Variants of a minibinder against bovine lymphotoxin-alpha

The target was the THD domain of lymphotoxin-alpha from Bos taurus.

Target sequence: PAAHLVGDPSTQDSLRWRANTDRAFLRHGFSLSNNSLLVPTSGLYFVYSQVVFSGRGCFPRATPTPLYLAHEVQLFSPQYPFHVPLLSAQKSVCPGPQGPWVRSVYQGAVFLLTRGDQLSTHTDGISHLLLSPSSVFFGAFAL

Starting binder sequence: GVEPEHLFEILAVILIAFESALDLEGGLDEFLIQTVKAIREFLGKPADEVTPKEVIERFESVLKNYPASEVYQEMLRQLIFVMEFLQ

Folding the sequences together gives this model.
Amino acid sequence: PAAHLVGDPSTQDSLRWRANTDRAFLRHGFSLSNNSLLVPTSGLYFVYSQVVFSGRGCFPRATPTPLYLAHEVQLFSPQYPFHVPLLSAQKSVCPGPQGPWVRSVYQGAVFLLTRGDQLSTHTDGISHLLLSPSSVFFGAFAL
Amino acid sequence: GVEPEHLFEILAVILIAFESALDLEGGLDEFLIQTVKAIREFLGKPADEVTPKEVIERFESVLKNYPASEVYQEMLRQLIFVMEFLQ
């Protein structure tokens, strides 16, 4: 089983994942529902995601405090009533003066998953996402 | 051991991630150029002629010979671990 999702550039106020493009796919039973990947079989999986944040700059009057950006991959198992973070990363930019900036967040690791588990993401800083298919993706494949 | 077709499916997914990173760096990051080149070379071969060991050796060579940010180094190290698991 394998899945590779890309961000939908048509939704600027949320990060929506899609599988219906040239650079995205769902294979061997993975499905996408409620913005989440549904794990088709139990086993070890490599789970990964990348987002890219950007901004026009940091100015003392406009950005007087740090801007905190975050991206997290979460697990929801049907047996438990809550999401569990699997991968979590934070970046900060500003307030110090600087011009246009870009910050990438890539995360990946191996996890034991059970059939019926759901993988999803949570992102702080949506307004700063660069929604290019080559820049924003989320996926998993069985080992 | 891993089926040759499964290894190629993994390499194809990995290629997308590194091509994405290279695009972000404007196509100019030598570490990412060499990583993408290596994966494309493997995918250009018959599937039964590529092994996880060969992939590990090539990825370790890229890590040794090309400087990279910690993020890209860790990304490639994680993939070496995946290949070691597949042996």

All structures and binding effects described here were predicted by a model, and experiments might show otherwise.

Round 1. M75->V and Q78->I were made in helix 4 of the starting binder, the initial reference, which could not be placed reliably on the target. The variant was predicted to bind just as poorly and was dropped. Neither branched side chain could be assigned contacts.

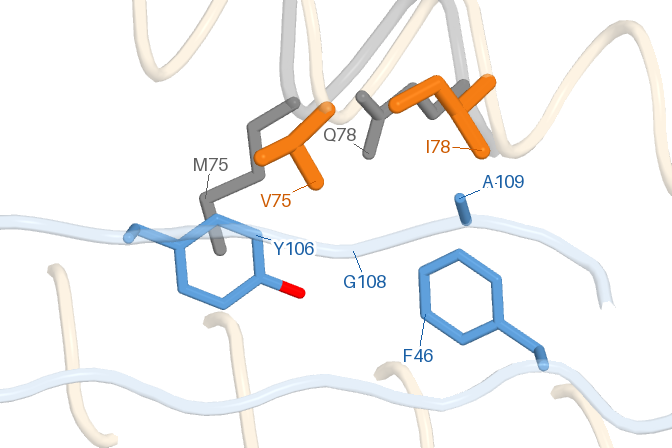
M75->V and Q78->I with target F46, Y106 and G108, showing old side chains in gray, new ones in orange and target residues in blue. Each close-up shows one of several predicted models, with close polar atoms joined by dashes; some don't hold up in repeat predictions, and the text doesn't count them.

Round 2. L79->W enlarged a helix 4 residue that had no defined partner. Predicted binding remained equally poor, and the reference stood. The binder's placement was still uncertain.

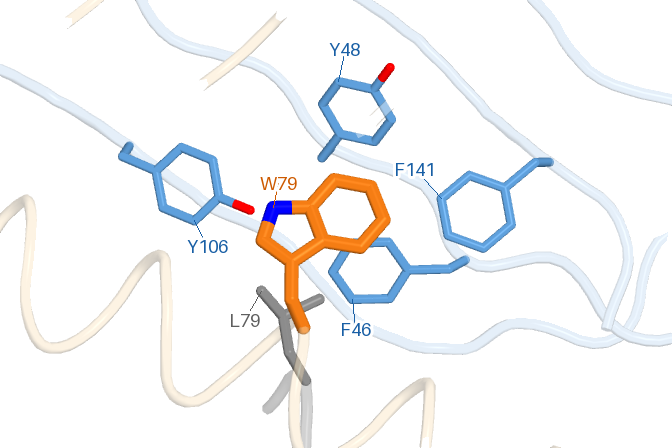
L79->W with target F46, Y48, Y106 and F141.

Round 3. S20->Y put an aromatic ring on helix 1, where the serine's contacts were unresolved. The variant fared no better in the prediction and was set aside. No dependable binding mode emerged.

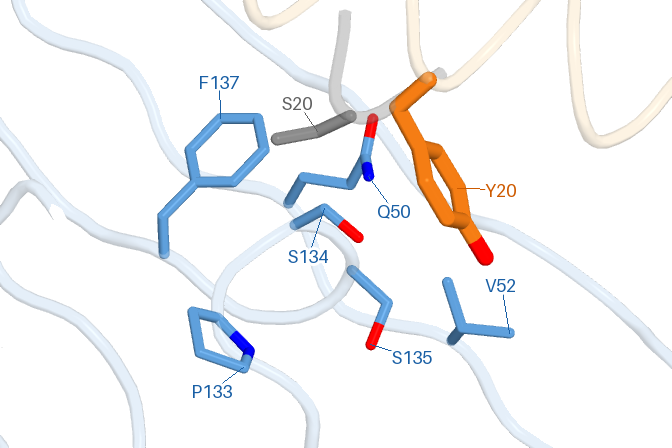
S20->Y with target Q50, S134, S135 and F137.

Round 4. L24->Y replaced a helix 1 leucine, also without assignable contacts. Predicted binding was about the same, so leucine stayed. The interface remained undefined.

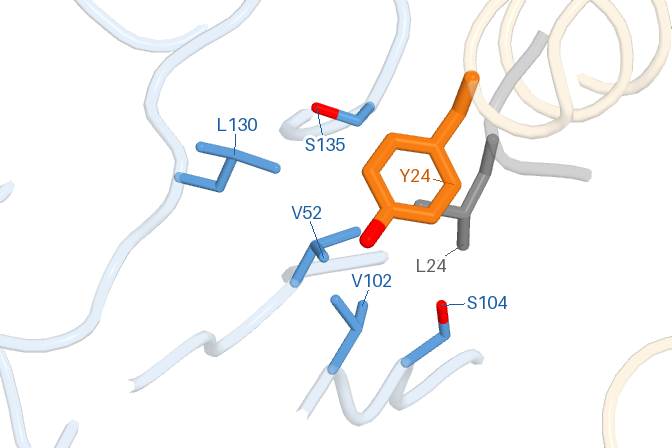
L24->Y with target V52, S104 and S135.

Round 5. V13->T and A17->I altered neighboring turns of helix 1, where neither old residue had an identifiable partner. The variant was predicted to bind far better and became the reference. The binder now had a defined position, with T13 against target F25 and F141, and I17 against target Y48. Isoleucine plausibly reached aromatic surface that alanine could not, but the contributions of the two changes were not separated.

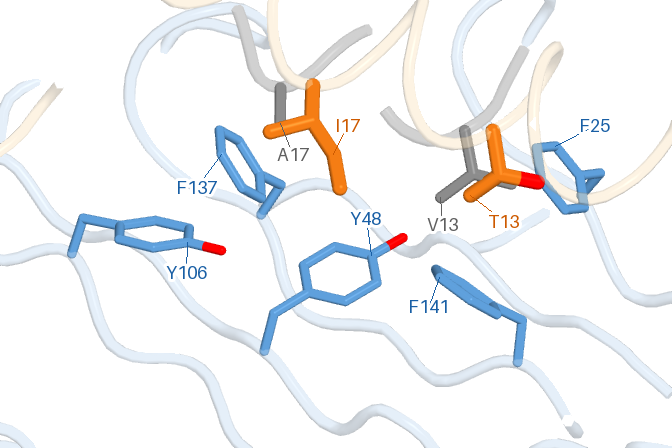
V13->T and A17->I with target F25, Y48, F137 and F141.

Round 6. S20->N and Q78->T were combined. Binder S20 had touched target S134 and F137, while Q78 had lain against target F46 and G108 and hydrogen-bonded to Y106 and the G108 backbone. The pair came out far behind in the prediction and was discarded. N20 bonded to target R23 but left F137, and T78 lost the backbone bond. Threonine may have been too short to reach it, although asparagine could also have contributed to the decline.

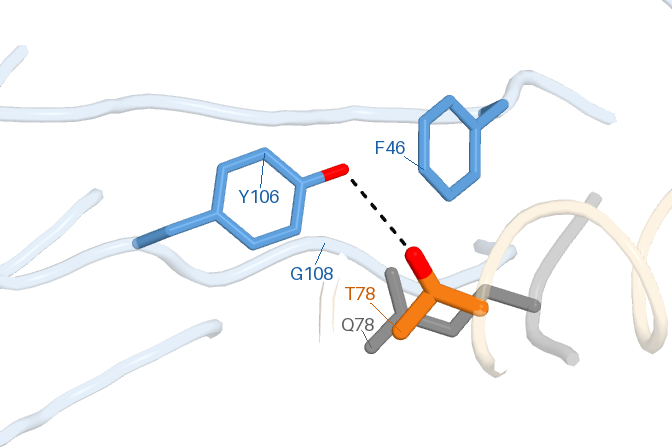
Q78->T with target F46, Y106 and G108.

Round 7. V71->Q and F85->I were made in helix 4, where V71 had grazed target Y106 and F85 had covered target L44, V110 and L143. Together they were predicted to stabilize the complex, and both were carried forward. Q71 hydrogen-bonded to target S104 and rested on Y106, while I85 retained V110 and L143. Glutamine's reach and polar tip offered a likely explanation, though neither change was tested alone.

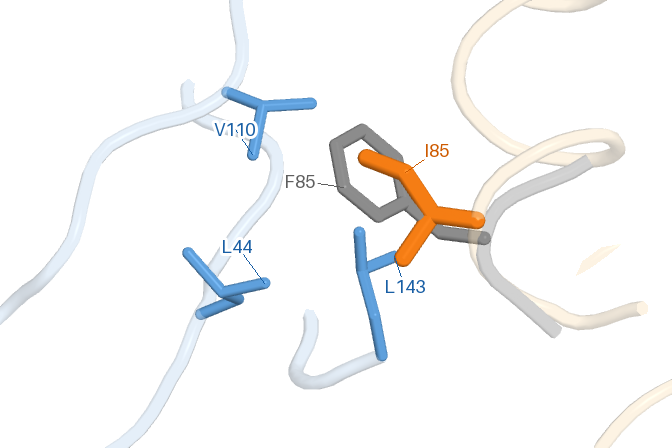
F85->I with target L44, V110 and L143.

Round 8. E9->T shortened a helix 1 residue in marginal contact with target H28. The variant was predicted to bind worse, and glutamate was kept. T9 only brushed target A2. Farther along the helix, I17 lost target F137, S20 its bond to the target S134 backbone, and L24 target V52, so the cost may have been indirect.

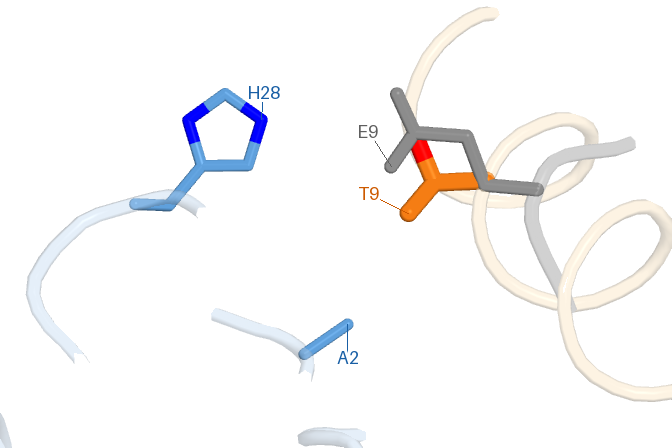
E9->T with target A2 and H28.

Round 9. A12->E added a charge at a helix 1 position with no persistent target contact. It came out about level in the prediction and was not adopted. E12 scarcely reached target R27, probably too loosely for a useful charge pair.

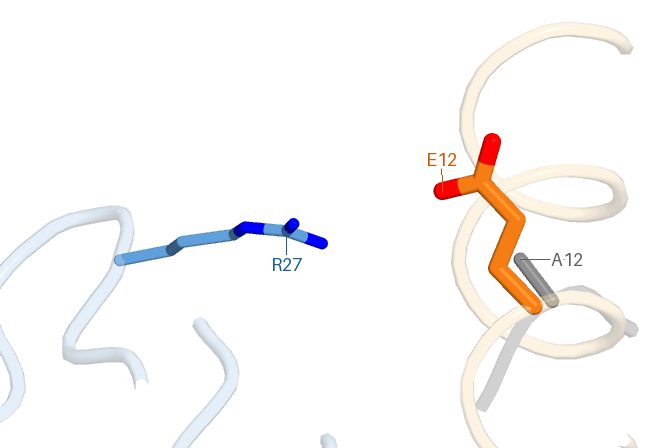
A12->E with target R27.

Round 10. S20->A and L24->E were made together. Binder S20 had hydrogen-bonded to target Q50 and the S134 backbone, and L24 had rested on target V52 and S135. The changes were predicted to destabilize the complex and were dropped. A20 touched S134 without either bond, while E24 bonded to target S132 and S135 but left V52. The new bonds apparently did not repay the losses, which could have mattered at either position.

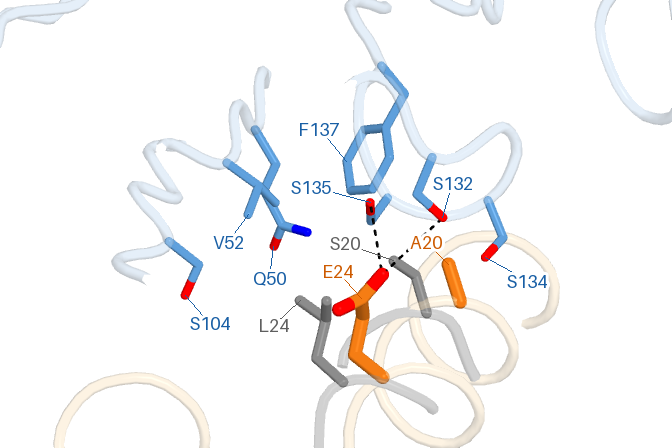
S20->A and L24->E with target Q50, V52, S132, S134 and S135.

Round 11. E19->A removed a helix 1 carboxylate that had formed a salt bridge with target R23. Predicted binding hardly moved, and the reference was retained. A19 made only glancing contact with R23, suggesting that the bridge added little, as is common when water competes for charged groups.

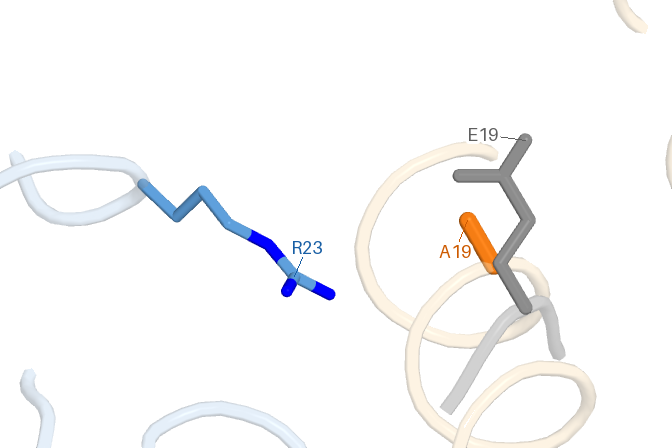
E19->A with target R23.

Round 12. H6->W was made early in helix 1, where histidine had touched target L143 and hydrogen-bonded to the A142 backbone. The variant was predicted to bind about as well and was not kept. W6 preserved the bond and spread over target P1, A2, H28 and A142. Binder Q71, however, lost target S104 and Y106, which may have offset the added surface.

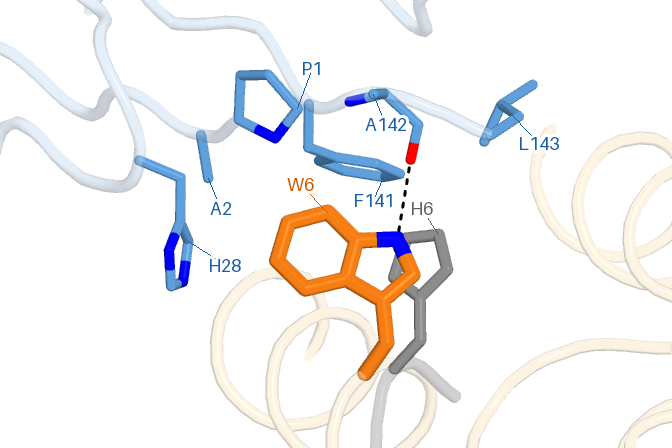
H6->W with target P1, A2, H28, A142 and L143.

Round 13. S20->L replaced the serine that had bonded to target Q50 and the S134 backbone. It came out behind in the prediction, so serine stayed. L20 lay against target S134, S135 and F137 without hydrogen bonds, and binder L24 lost target V52 and S135. Leucine's particular shape may have disturbed the packing of the next helical turn.

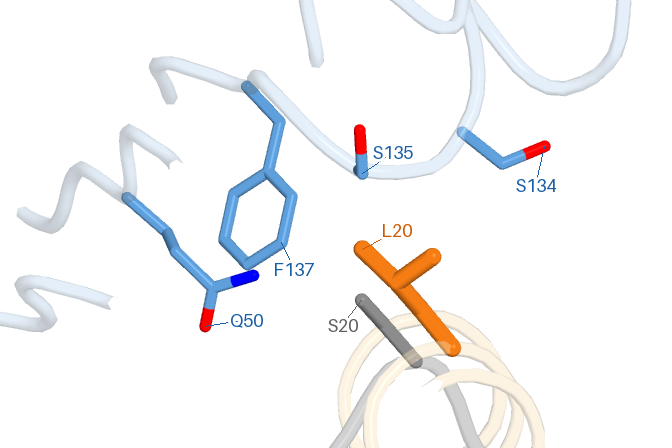
S20->L with target Q50, S134, S135 and F137.

Round 14. L79->M exchanged a helix 4 residue that had rested on target F46. The variant was predicted to bind slightly better and became the reference. M79 kept the same partner, while binder V82 lost target L143. Flexible methionine may have fitted the ring more comfortably, but the contacts did not explain the gain.

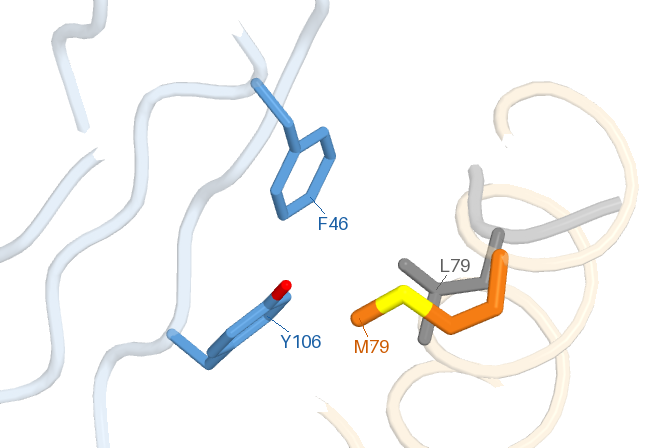
L79->M with target F46 and Y106.

Round 15. L24->H put a polar ring where leucine had met target V52 and S135. Predicted binding was essentially unchanged, and leucine was retained. H24 stayed against V52 and hydrogen-bonded to S135, so it probably preserved enough of leucine's packing to substitute for it.

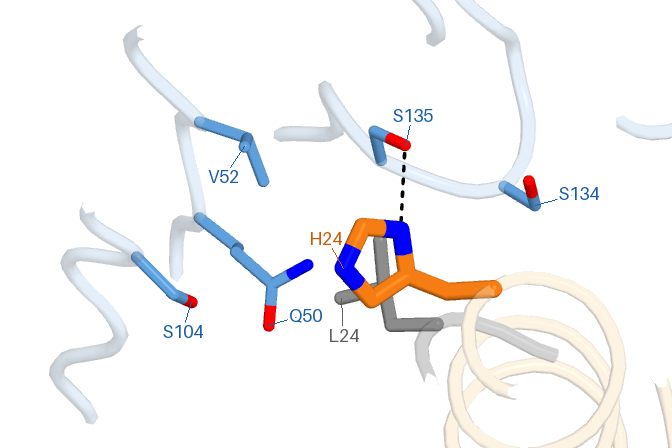
L24->H with target V52, S134 and S135.

Round 16. S20->I was paired with T35->V in helix 2. Binder S20 had bonded to target Q50 and the S134 backbone, whereas T35 had no lasting target contact. The pair came out roughly even in the prediction and was not adopted. I20 lay against target S135 and F137, and V35 stayed off the interface. Unlike leucine, isoleucine left the contacts of binder L24 intact, so its packing may have made up for the lost bonds, though an effect of V35 was not excluded.

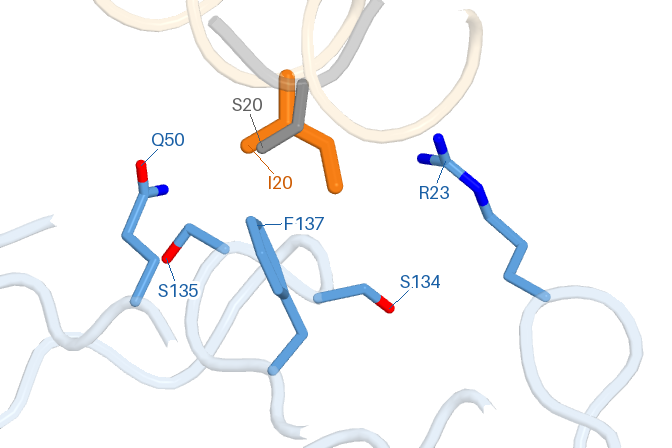
S20->I with target Q50, S134, S135 and F137.

Round 17. A21->T enlarged a helix 1 residue that had not consistently reached the target. The change was predicted to stabilize the complex slightly and was kept. T21 lightly touched target Q50 and F137. Binder T13 and I16 gained target F25, and S20 gained F137, while T13 left Y48 and S20 lost its bond to Q50. A small resettling of the helix may have been responsible.

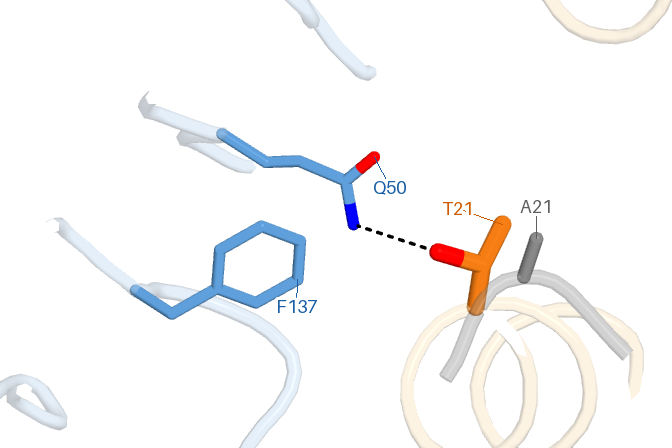
A21->T with target Q50 and F137.

The best design carried V13->T, A17->I, A21->T, V71->Q, L79->M and F85->I. It had a confidently modelled interface and was predicted to bind far better than the start.

Final binder sequence: GVEPEHLFEILATILIIFESTLDLEGGLDEFLIQTVKAIREFLGKPADEVTPKEVIERFESVLKNYPASEQYQEMLRQMIFVMEILQ

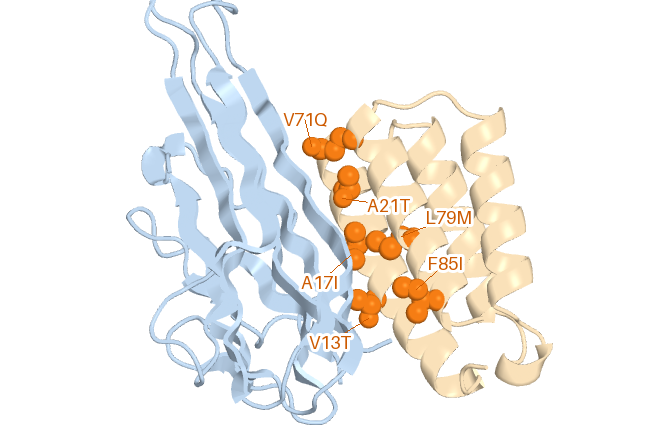
The final complex, with the target in pale blue, the binder in pale orange and side chains that differ from the start as orange spheres.

Overall, the predictions favored two helices covering the target's aromatic strand residues with mostly medium-sized, nonpolar side chains. On helix 1, binder I10, T13, I16 and I17 covered target F25, Y48, F137 and F141, and threonine at 13 with isoleucine at 17 gave the largest predicted gain. Binder L24 met target V52, where histidine also served. On helix 4, binder M75 and M79 met target Y106 and F46, while F81, V82, I85 and L86 extended the nonpolar contact over target V110 and L143.

The favored designs also had glutamines at 71 and 78, long enough to hydrogen-bond to target S104, Y106 and the G108 backbone, and a small serine at 20 beside the target's S134 loop. The predictions argued against threonine at 9, leucine at 20, and the pairs S20->N with Q78->T and S20->A with L24->E. They gave little reward for a larger ring at 6 or for acidic residues at 12 and 19 near the target's arginines.